A binder to the ferrous iron transporter FeoA-like domain-containing protein from Eubacteriales faces a mixed chemical problem. The site combines an exposed β-strand, nonpolar side chains from neighboring helices, and several polar groups. Covering it means burying hydrocarbon while giving hydrogen-bonding partners to groups that lose their water.

Target sequence: MEGVGCMPLTMAREGEENVIKKIGGREETRQFLENLGFVSGGTVTVISEINGNMIVNVKDSRVAIGKDMANHIMV

Starting nanobody: QVQLVESGGGLVQAGGSLRLSCAASGIELRFFNVAWYRQDPGKQRALVARISFTGSTDYDDSVKGRFTISRDNAKNTVHLQMNSLKPEDTAVYYCNAAVVAGPSEYWGQGTQVTVSS

Predicted structure:
């Protein structure tokens, strides 16, 4: 049940908790992001952005990810 | 502005020890994968030790048992304890912080380690 009007995480507002709808990209990319905790139905919050990298909170952990990877996380 | 600053290098006799420090500003190292690399003249940088954002560590075979990487989140630093140093360990050592997902990374300017026989 995917929502109409999904947006990449890079377009989400800082501090706003979002539900992950799907992970895009190649199978390797999806598998990698899922292993870090980015899974459909899970939540993610953008904490801050610096130099094109994003600090995000996922599964109670904060991690730095690149914008190109964040673009694969649809919320 | 992101900056990584290495310190603790210098001249030491074979068998001695050094402790390298990498201090970060503009980022919190605990959110990154952090590594120490070395560079010999005319060669590419080579991985020495790595500590992931989860705390998992990995080492080049040539330094296992002699070097220990660690992270101090309160001081926003990463260290490389270098024991039983050999002349072959002589190199410029660089601190590297990489995003957990993606190609983006930051480098320090390096610190010289020189091990005399």
């Amino acid at each position: 049940m995917e929502g109409v009007g999904c947006m990449p995480l890079t377009m989400a507002r800082e501090g706003e908790e979002n539900v992950i709808k799907k992970i895009g990209g190649r199978e390797e990319t999806r598998q990698f992001l899922e292993n870090l905790g980015f899974v459909s139905g899970g939540t993610v919050t953008v904490i801050s952005e610096i130099n094109g990298n994003m600090i995000v909170n996922v599964k109670d952990s904060r991690v730095a990810i690149g914008k190109d990877m964040a673009n694969h996380i649809m919320v | 502005q992101v900056q990584l600053v290495e310190s603790g290098g210098g001249l030491v006799q074979a068998g001695g020890s050094l402790r390298l420090s990498c201090a970060a500003s503009g980022i919190e190292l605990r959110f990154f994968n952090v590594a120490w690399y070395r560079q010999d003249p005319g060669k590419q940088r080579a991985l020495v030790a790595r500590i992931s954002f989860t705390g998992s560590t990995d080492y080049d075979d040539s330094v296992k048992g002699r070097f220990t990487i660690s992270r101090d989140n309160a001081k926003n630093t990463v260290h490389l304890q270098m024991n039983s140093l050999k002349p072959e360990d002589t190199a410029v050592y660089y601190c590297n912080a990489a995003v957990v997902a993606g190609p983006s990374e930051y480098w320090g300017q390096g610190t010289q380690v020189t091990v005399s026989s």

Residues are numbered sequentially along each chain, without an antibody numbering scheme. All structures and changes in binding described here are computed, not measured.

In the starting complex, binder Phe31 (CDR1) and Val100 (CDR3) form backbone hydrogen bonds with target Ala64, and binder Ala101 does so with target Gly66. Every mutation is in the binder, and each design is compared with the parent sequence, the best found up to that point.

## Design 1: Position 31

For Phe31Arg, the predicted outcome is a loss of affinity. The original ring lies against target Ile55, Arg62 and Val63, whereas the variant cannot be placed reliably. Arginine probably suits this largely nonpolar patch poorly and may repel target Arg62.

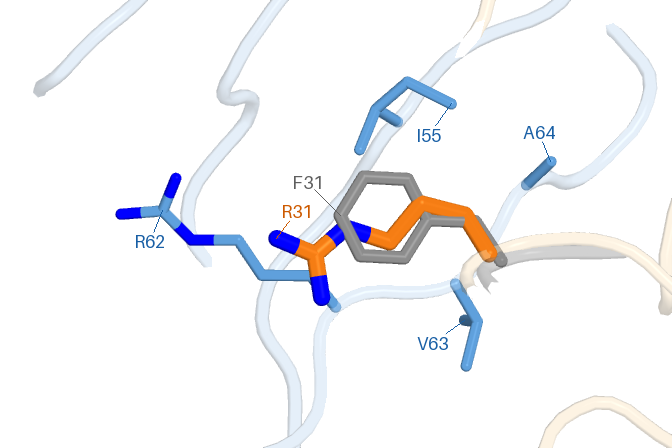
Phe31Arg beside target Ile55, Arg62, Val63 and Ala64, with the old side chain gray, the new one orange and target residues blue. Dashes in these pictures mark polar contacts in a single prediction; the discussion ignores those that don't recur across predictions.

## Design 2: Positions 101 and 106

Ala101Ile/Tyr106His is predicted to be strongly unfavorable. Binder Ala101 nestles against target Phe32, Ile65 and Met69, while binder Tyr106 hydrogen-bonds to target Asn53. No dependable complex emerges. Branched isoleucine may crowd the pocket, or the shorter histidine may miss its partner.

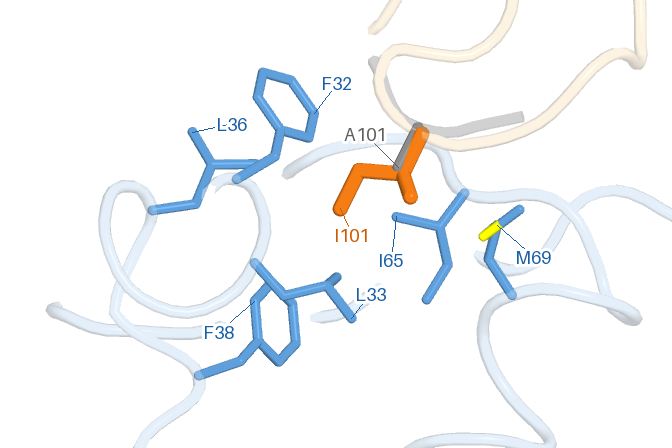
Ala101Ile among target Phe32, Leu33, Leu36, Phe38, Ile65 and Met69.

## Design 3: Positions 32 and 101

Phe32Ile/Ala101Leu pushes predicted binding sharply downward. The binder gives up a ring that rests on target Ala64 and again enlarges residue 101, leaving its placement uncertain. Crowding is plausible, although the two effects cannot be separated.

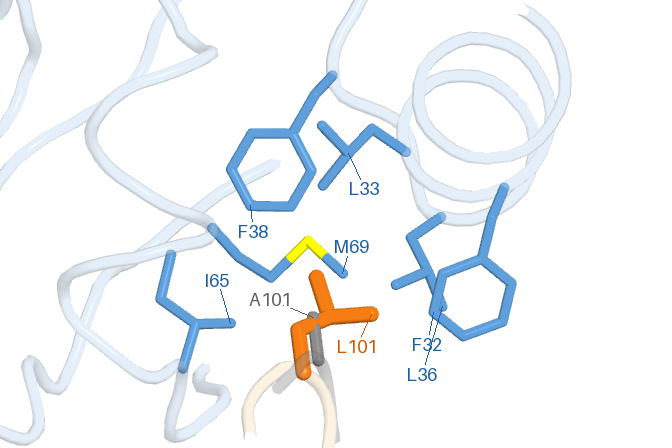
Ala101Leu among target Phe32, Leu33, Leu36, Phe38, Ile65 and Met69.

## Design 4: Positions 26 and 102

With Gly26Trp/Gly102Phe, predicted affinity moves steeply down. Binder Gly26 only grazes target Ile50, and binder Gly102 skims target Asp68 and Met69. The variant has no well-defined binding mode, perhaps because large rings obstruct the approach or restrict loop shapes that glycine permits.

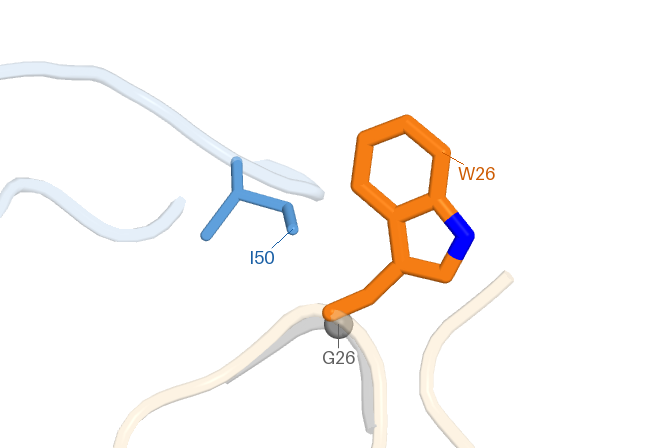
Gly26Trp near target Ile50, with the variant superimposed on the parent's pose.

## Design 5: Position 32

In the Phe32Tyr variant, the binder's predicted hold is stronger, and this becomes the parent sequence. Tyrosine adds a hydroxyl and keeps the ring against target Ala64, while binder Tyr106 loses its hydrogen bond to target Asn53. These contacts do not explain the gain.

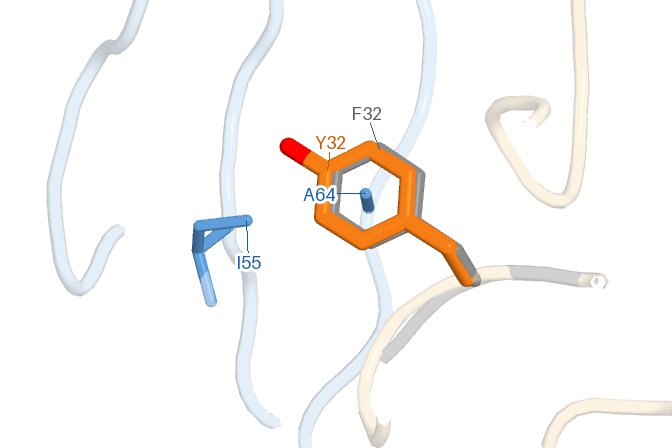
Phe32Tyr beside target Ile55 and Ala64.

## Design 6: Positions 31 and 32

For Phe31His/Tyr32Phe, the prediction is lower affinity. Both residues keep their contacts, and binder Tyr106 regains target Asn53. Undoing the previous mutation could account for the decline, so the contribution of the smaller, more polar histidine is unresolved.

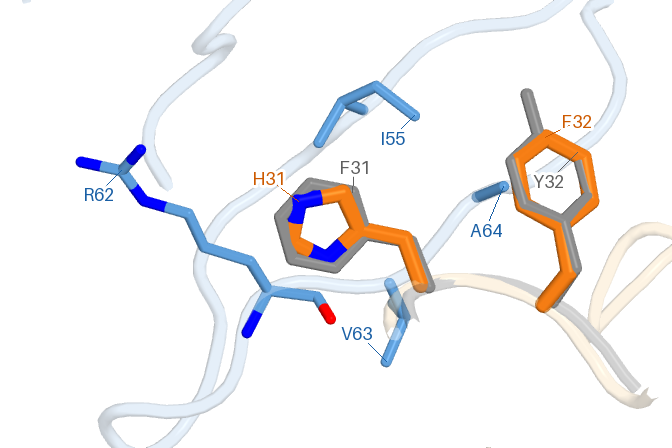
Phe31His/Tyr32Phe beside target Ile55, Arg62, Val63 and Ala64.

## Design 7: Positions 31 and 53

Phe31Tyr/Phe53His is predicted to be favorable, and both mutations enter the parent sequence. Binder Tyr31 preserves the old ring's packing and backbone bond. In CDR2, His53 keeps target Val63 but releases target Leu36. Since no contact is gained, the source of the benefit is unclear.

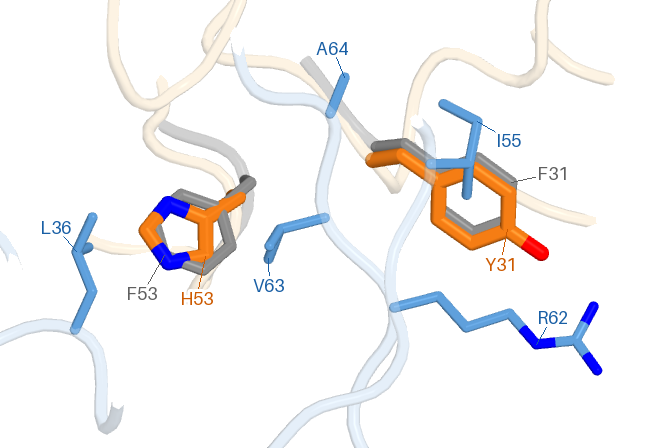
Phe31Tyr/Phe53His with target Leu36, Ile55, Arg62, Val63 and Ala64.

## Design 8: Position 31

Tyr31Phe leaves predicted binding about where it was, so Tyr31 stays. Either ring covers the same target residues, although binder Ile27 slips off target Ile50. The hydroxyl appears dispensable, which points to His53 as the source of the preceding gain.

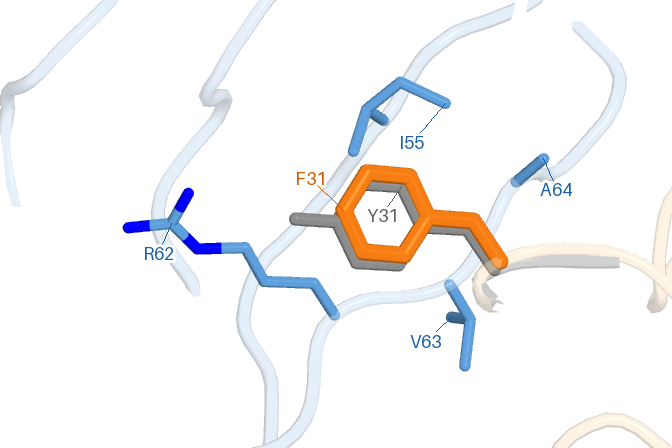
Tyr31Phe beside target Ile55, Arg62, Val63 and Ala64.

## Design 9: Positions 31 and 101

With Tyr31Val/Ala101Phe, the predicted direction is sharply downward. Binder Val31 keeps the same partners, and Phe101 additionally reaches target Thr29 and Leu33. However, binder Ile27 and Tyr32 lose target Ile50 and Ile55, respectively, and binder Arg30 approaches the like-charged target Arg62. The large ring may shift the binder, or valine may cover its patch less well.

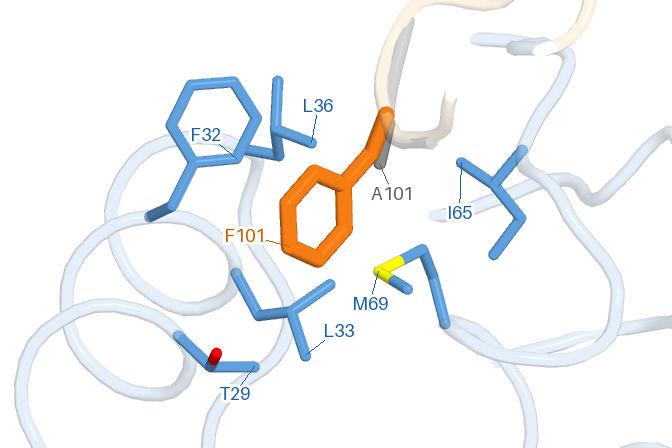
Ala101Phe among target Thr29, Phe32, Leu33, Leu36, Ile65 and Met69.

## Design 10: Positions 30 and 54

The Arg30Glu/Thr54Asp variant is modelled to hold the target more tightly and becomes the parent sequence. Binder Arg30 only brushed target Arg62, neither new carboxylate makes a lasting contact, and binder Ile27 leaves target Ile50. Relief of repulsion from Arg62 is a reasonable inference, but neither mutation is tested alone.

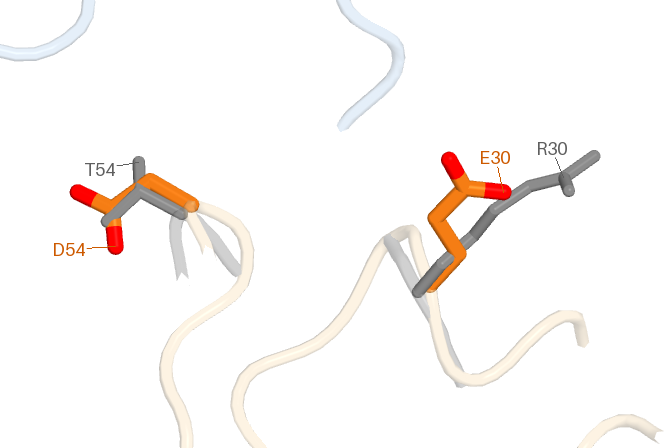
Arg30Glu/Thr54Asp, with no target residue near enough to be drawn.

## Design 11: Positions 26 and 102

For Gly26Pro/Gly102Arg, a large loss of affinity is predicted. The binder's glycines lightly touch target Ile50 and Met69, and replacing them leaves no reliable complex. Proline may constrain CDR1, or arginine may be too bulky beside the target helix.

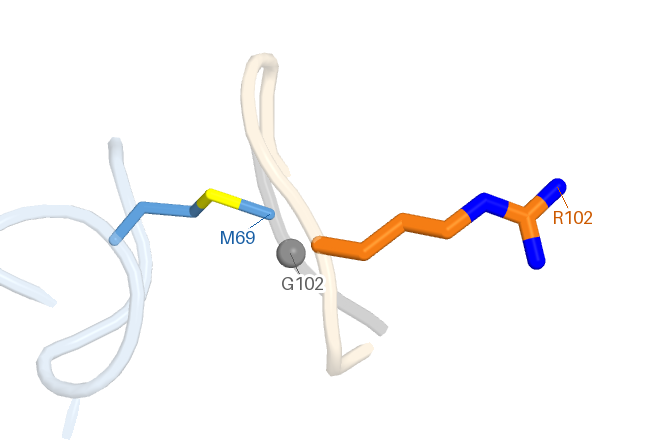
Gly102Arg near target Met69.

## Design 12: Position 106

Tyr106Arg is predicted to be unfavorable. In the parent sequence, binder Tyr106 now hydrogen-bonds to target Asn51, while arginine finds no steady partner. The rigid ring probably positions a polar group better than a flexible chain does.

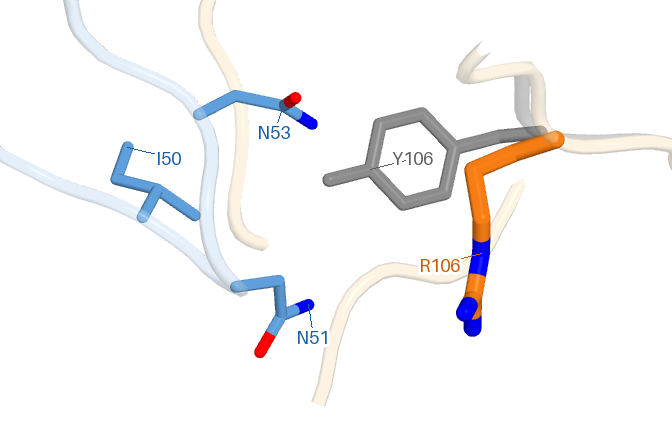
Tyr106Arg near target Ile50, Asn51 and Asn53.

## Design 13: Positions 31 and 104

Tyr31His/Ser104Thr drives predicted binding far down. Binder His31 retains its packing and adds a hydrogen bond to the backbone of target Arg62. Binder Thr104 loses serine's bond to target Asn53, which binder Tyr106 now engages. The new bonds apparently cannot offset a smaller ring, a displaced hydroxyl, or both.

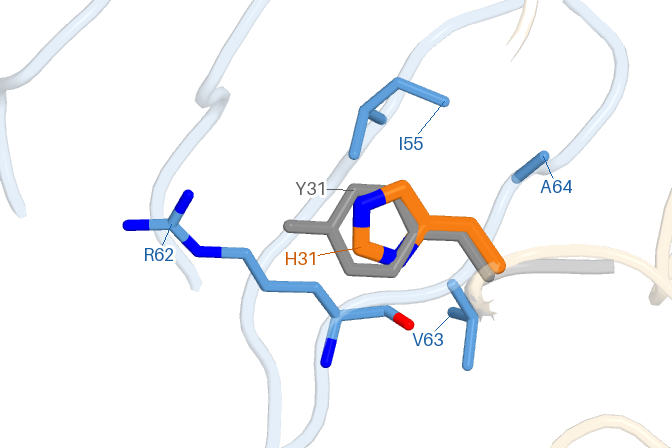
Tyr31His beside target Ile55, Arg62, Val63 and Ala64.

## Design 14: Positions 100 and 106

With Val100Asp/Tyr106Ser, expected affinity falls steeply. Binder Val100 lies on target Leu36 and Val63, where a carboxylate would be costly to bury, and serine is probably too short to reach target Asn51. Either could explain why the variant has no trustworthy pose.

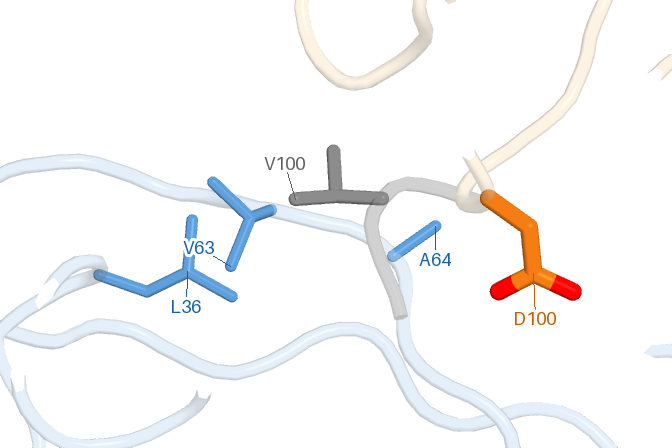
Val100Asp near target Leu36, Val63 and Ala64, with the variant superimposed on the parent's pose.

## Design 15: Position 31

In the Tyr31Asp variant, the predicted hold is weaker. Aspartate forms a salt bridge with target Arg62, and binder Ile27 returns to target Ile50, but packing against target Val63 disappears. The ion pair seems worth less than the surface an aromatic ring covers.

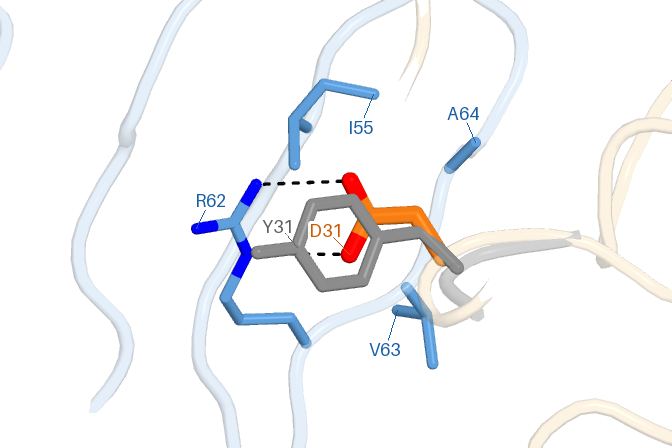
Tyr31Asp beside target Ile55, Arg62, Val63 and Ala64.

## Design 16: Positions 101 and 104

For Ala101Val/Ser104Leu, the calculation gives a large loss of affinity and no settled binding mode. Valine adds branching beside target Phe32, Ile65 and Met69, while leucine removes the hydroxyl that bonds to target Asn53. Both are plausible costs.

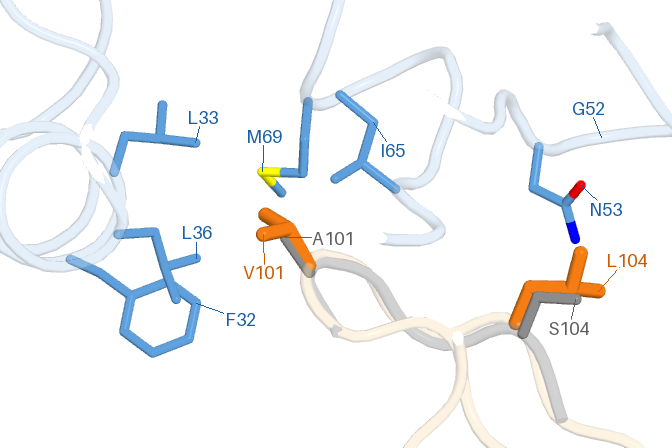
Ala101Val/Ser104Leu with target Phe32, Leu36, Asn53, Ile65 and Met69.

## Design 17: Positions 32 and 102

Tyr32His/Gly102Leu is predicted to be highly unfavorable. In the parent sequence, binder Tyr32 spans target Ile55 and Ala64, and binder Gly102 just meets target Met69. The variant's placement is uncertain, possibly because histidine covers less or leucine crowds the loop.

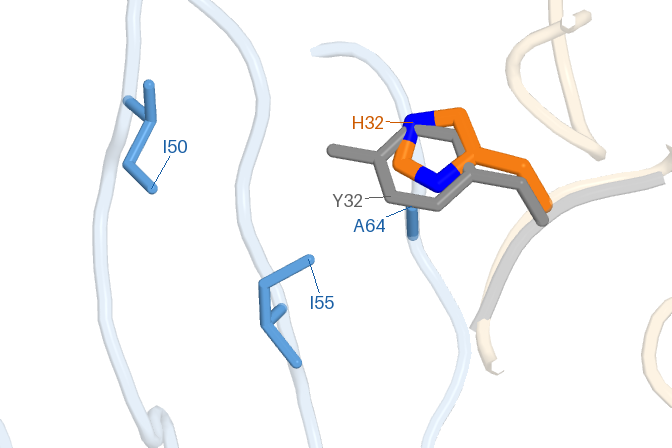
Tyr32His near target Ile50, Ile55 and Ala64.

## Design 18: Position 26

Gly26Gln moves predicted binding little either way and is not adopted. Like glycine, glutamine only grazes target Ile50, which binder Ile27 now packs against. This tolerance casts suspicion on position 102 in the earlier paired mutations, although tryptophan or proline at 26 could carry separate costs.

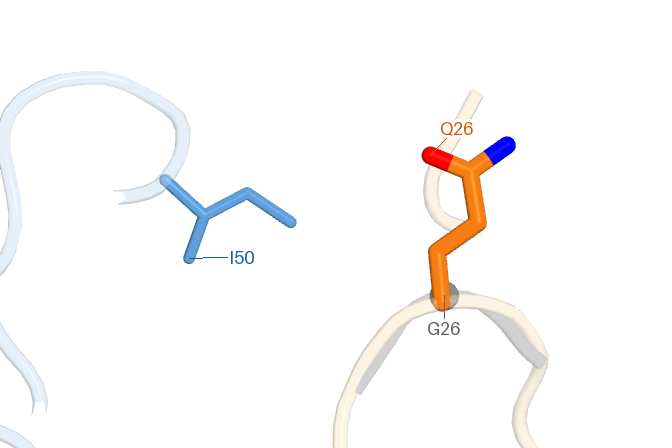
Gly26Gln near target Ile50.

## What the target asks of a binder

The best sequence is design 10, carrying Arg30Glu/Phe31Tyr/Phe32Tyr/Phe53His/Thr54Asp. It is predicted to bind far better than the starting nanobody, through a confidently modelled interface.

Final sequence: QVQLVESGGGLVQAGGSLRLSCAASGIELEYYNVAWYRQDPGKQRALVARISHDGSTDYDDSVKGRFTISRDNAKNTVHLQMNSLKPEDTAVYYCNAAVVAGPSEYWGQGTQVTVSS

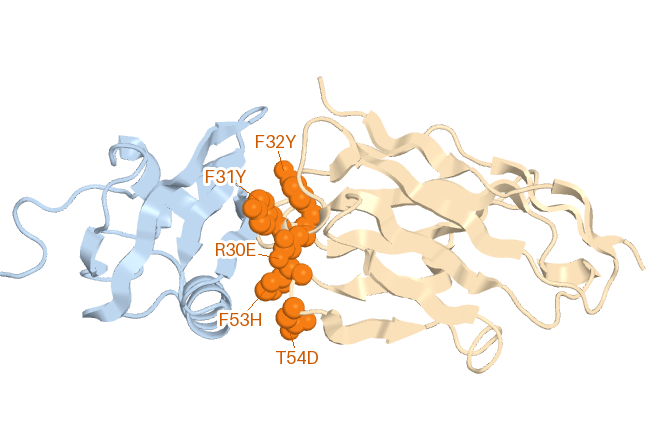
The final complex, with the target pale blue, the binder pale orange and side chains that differ from the start as orange spheres.

The predictions favor preserving the backbone bonds from binder residues 31, 100 and 101 to target Ala64 and Gly66. Around them, the binder does best with tyrosine or phenylalanine at 31, over target Ile55, Arg62 and Val63; tyrosine at 32, over target Ile55 and Ala64; and histidine at 53, beside target Val63. Binder Val99, never varied, and Val100 supply nonpolar packing, while the hydroxyls of Ser104 and Tyr106 meet target Asn53 and Asn51. The acidic pair at binder positions 30 and 54 is favored despite lacking steady contacts.

The predictions argue against a charge at binder position 31, arginine at 106, and probably a buried carboxylate at 100. They also favor keeping binder Ala101 and Gly102 small: every enlargement accompanies a large predicted loss, although always alongside a second mutation.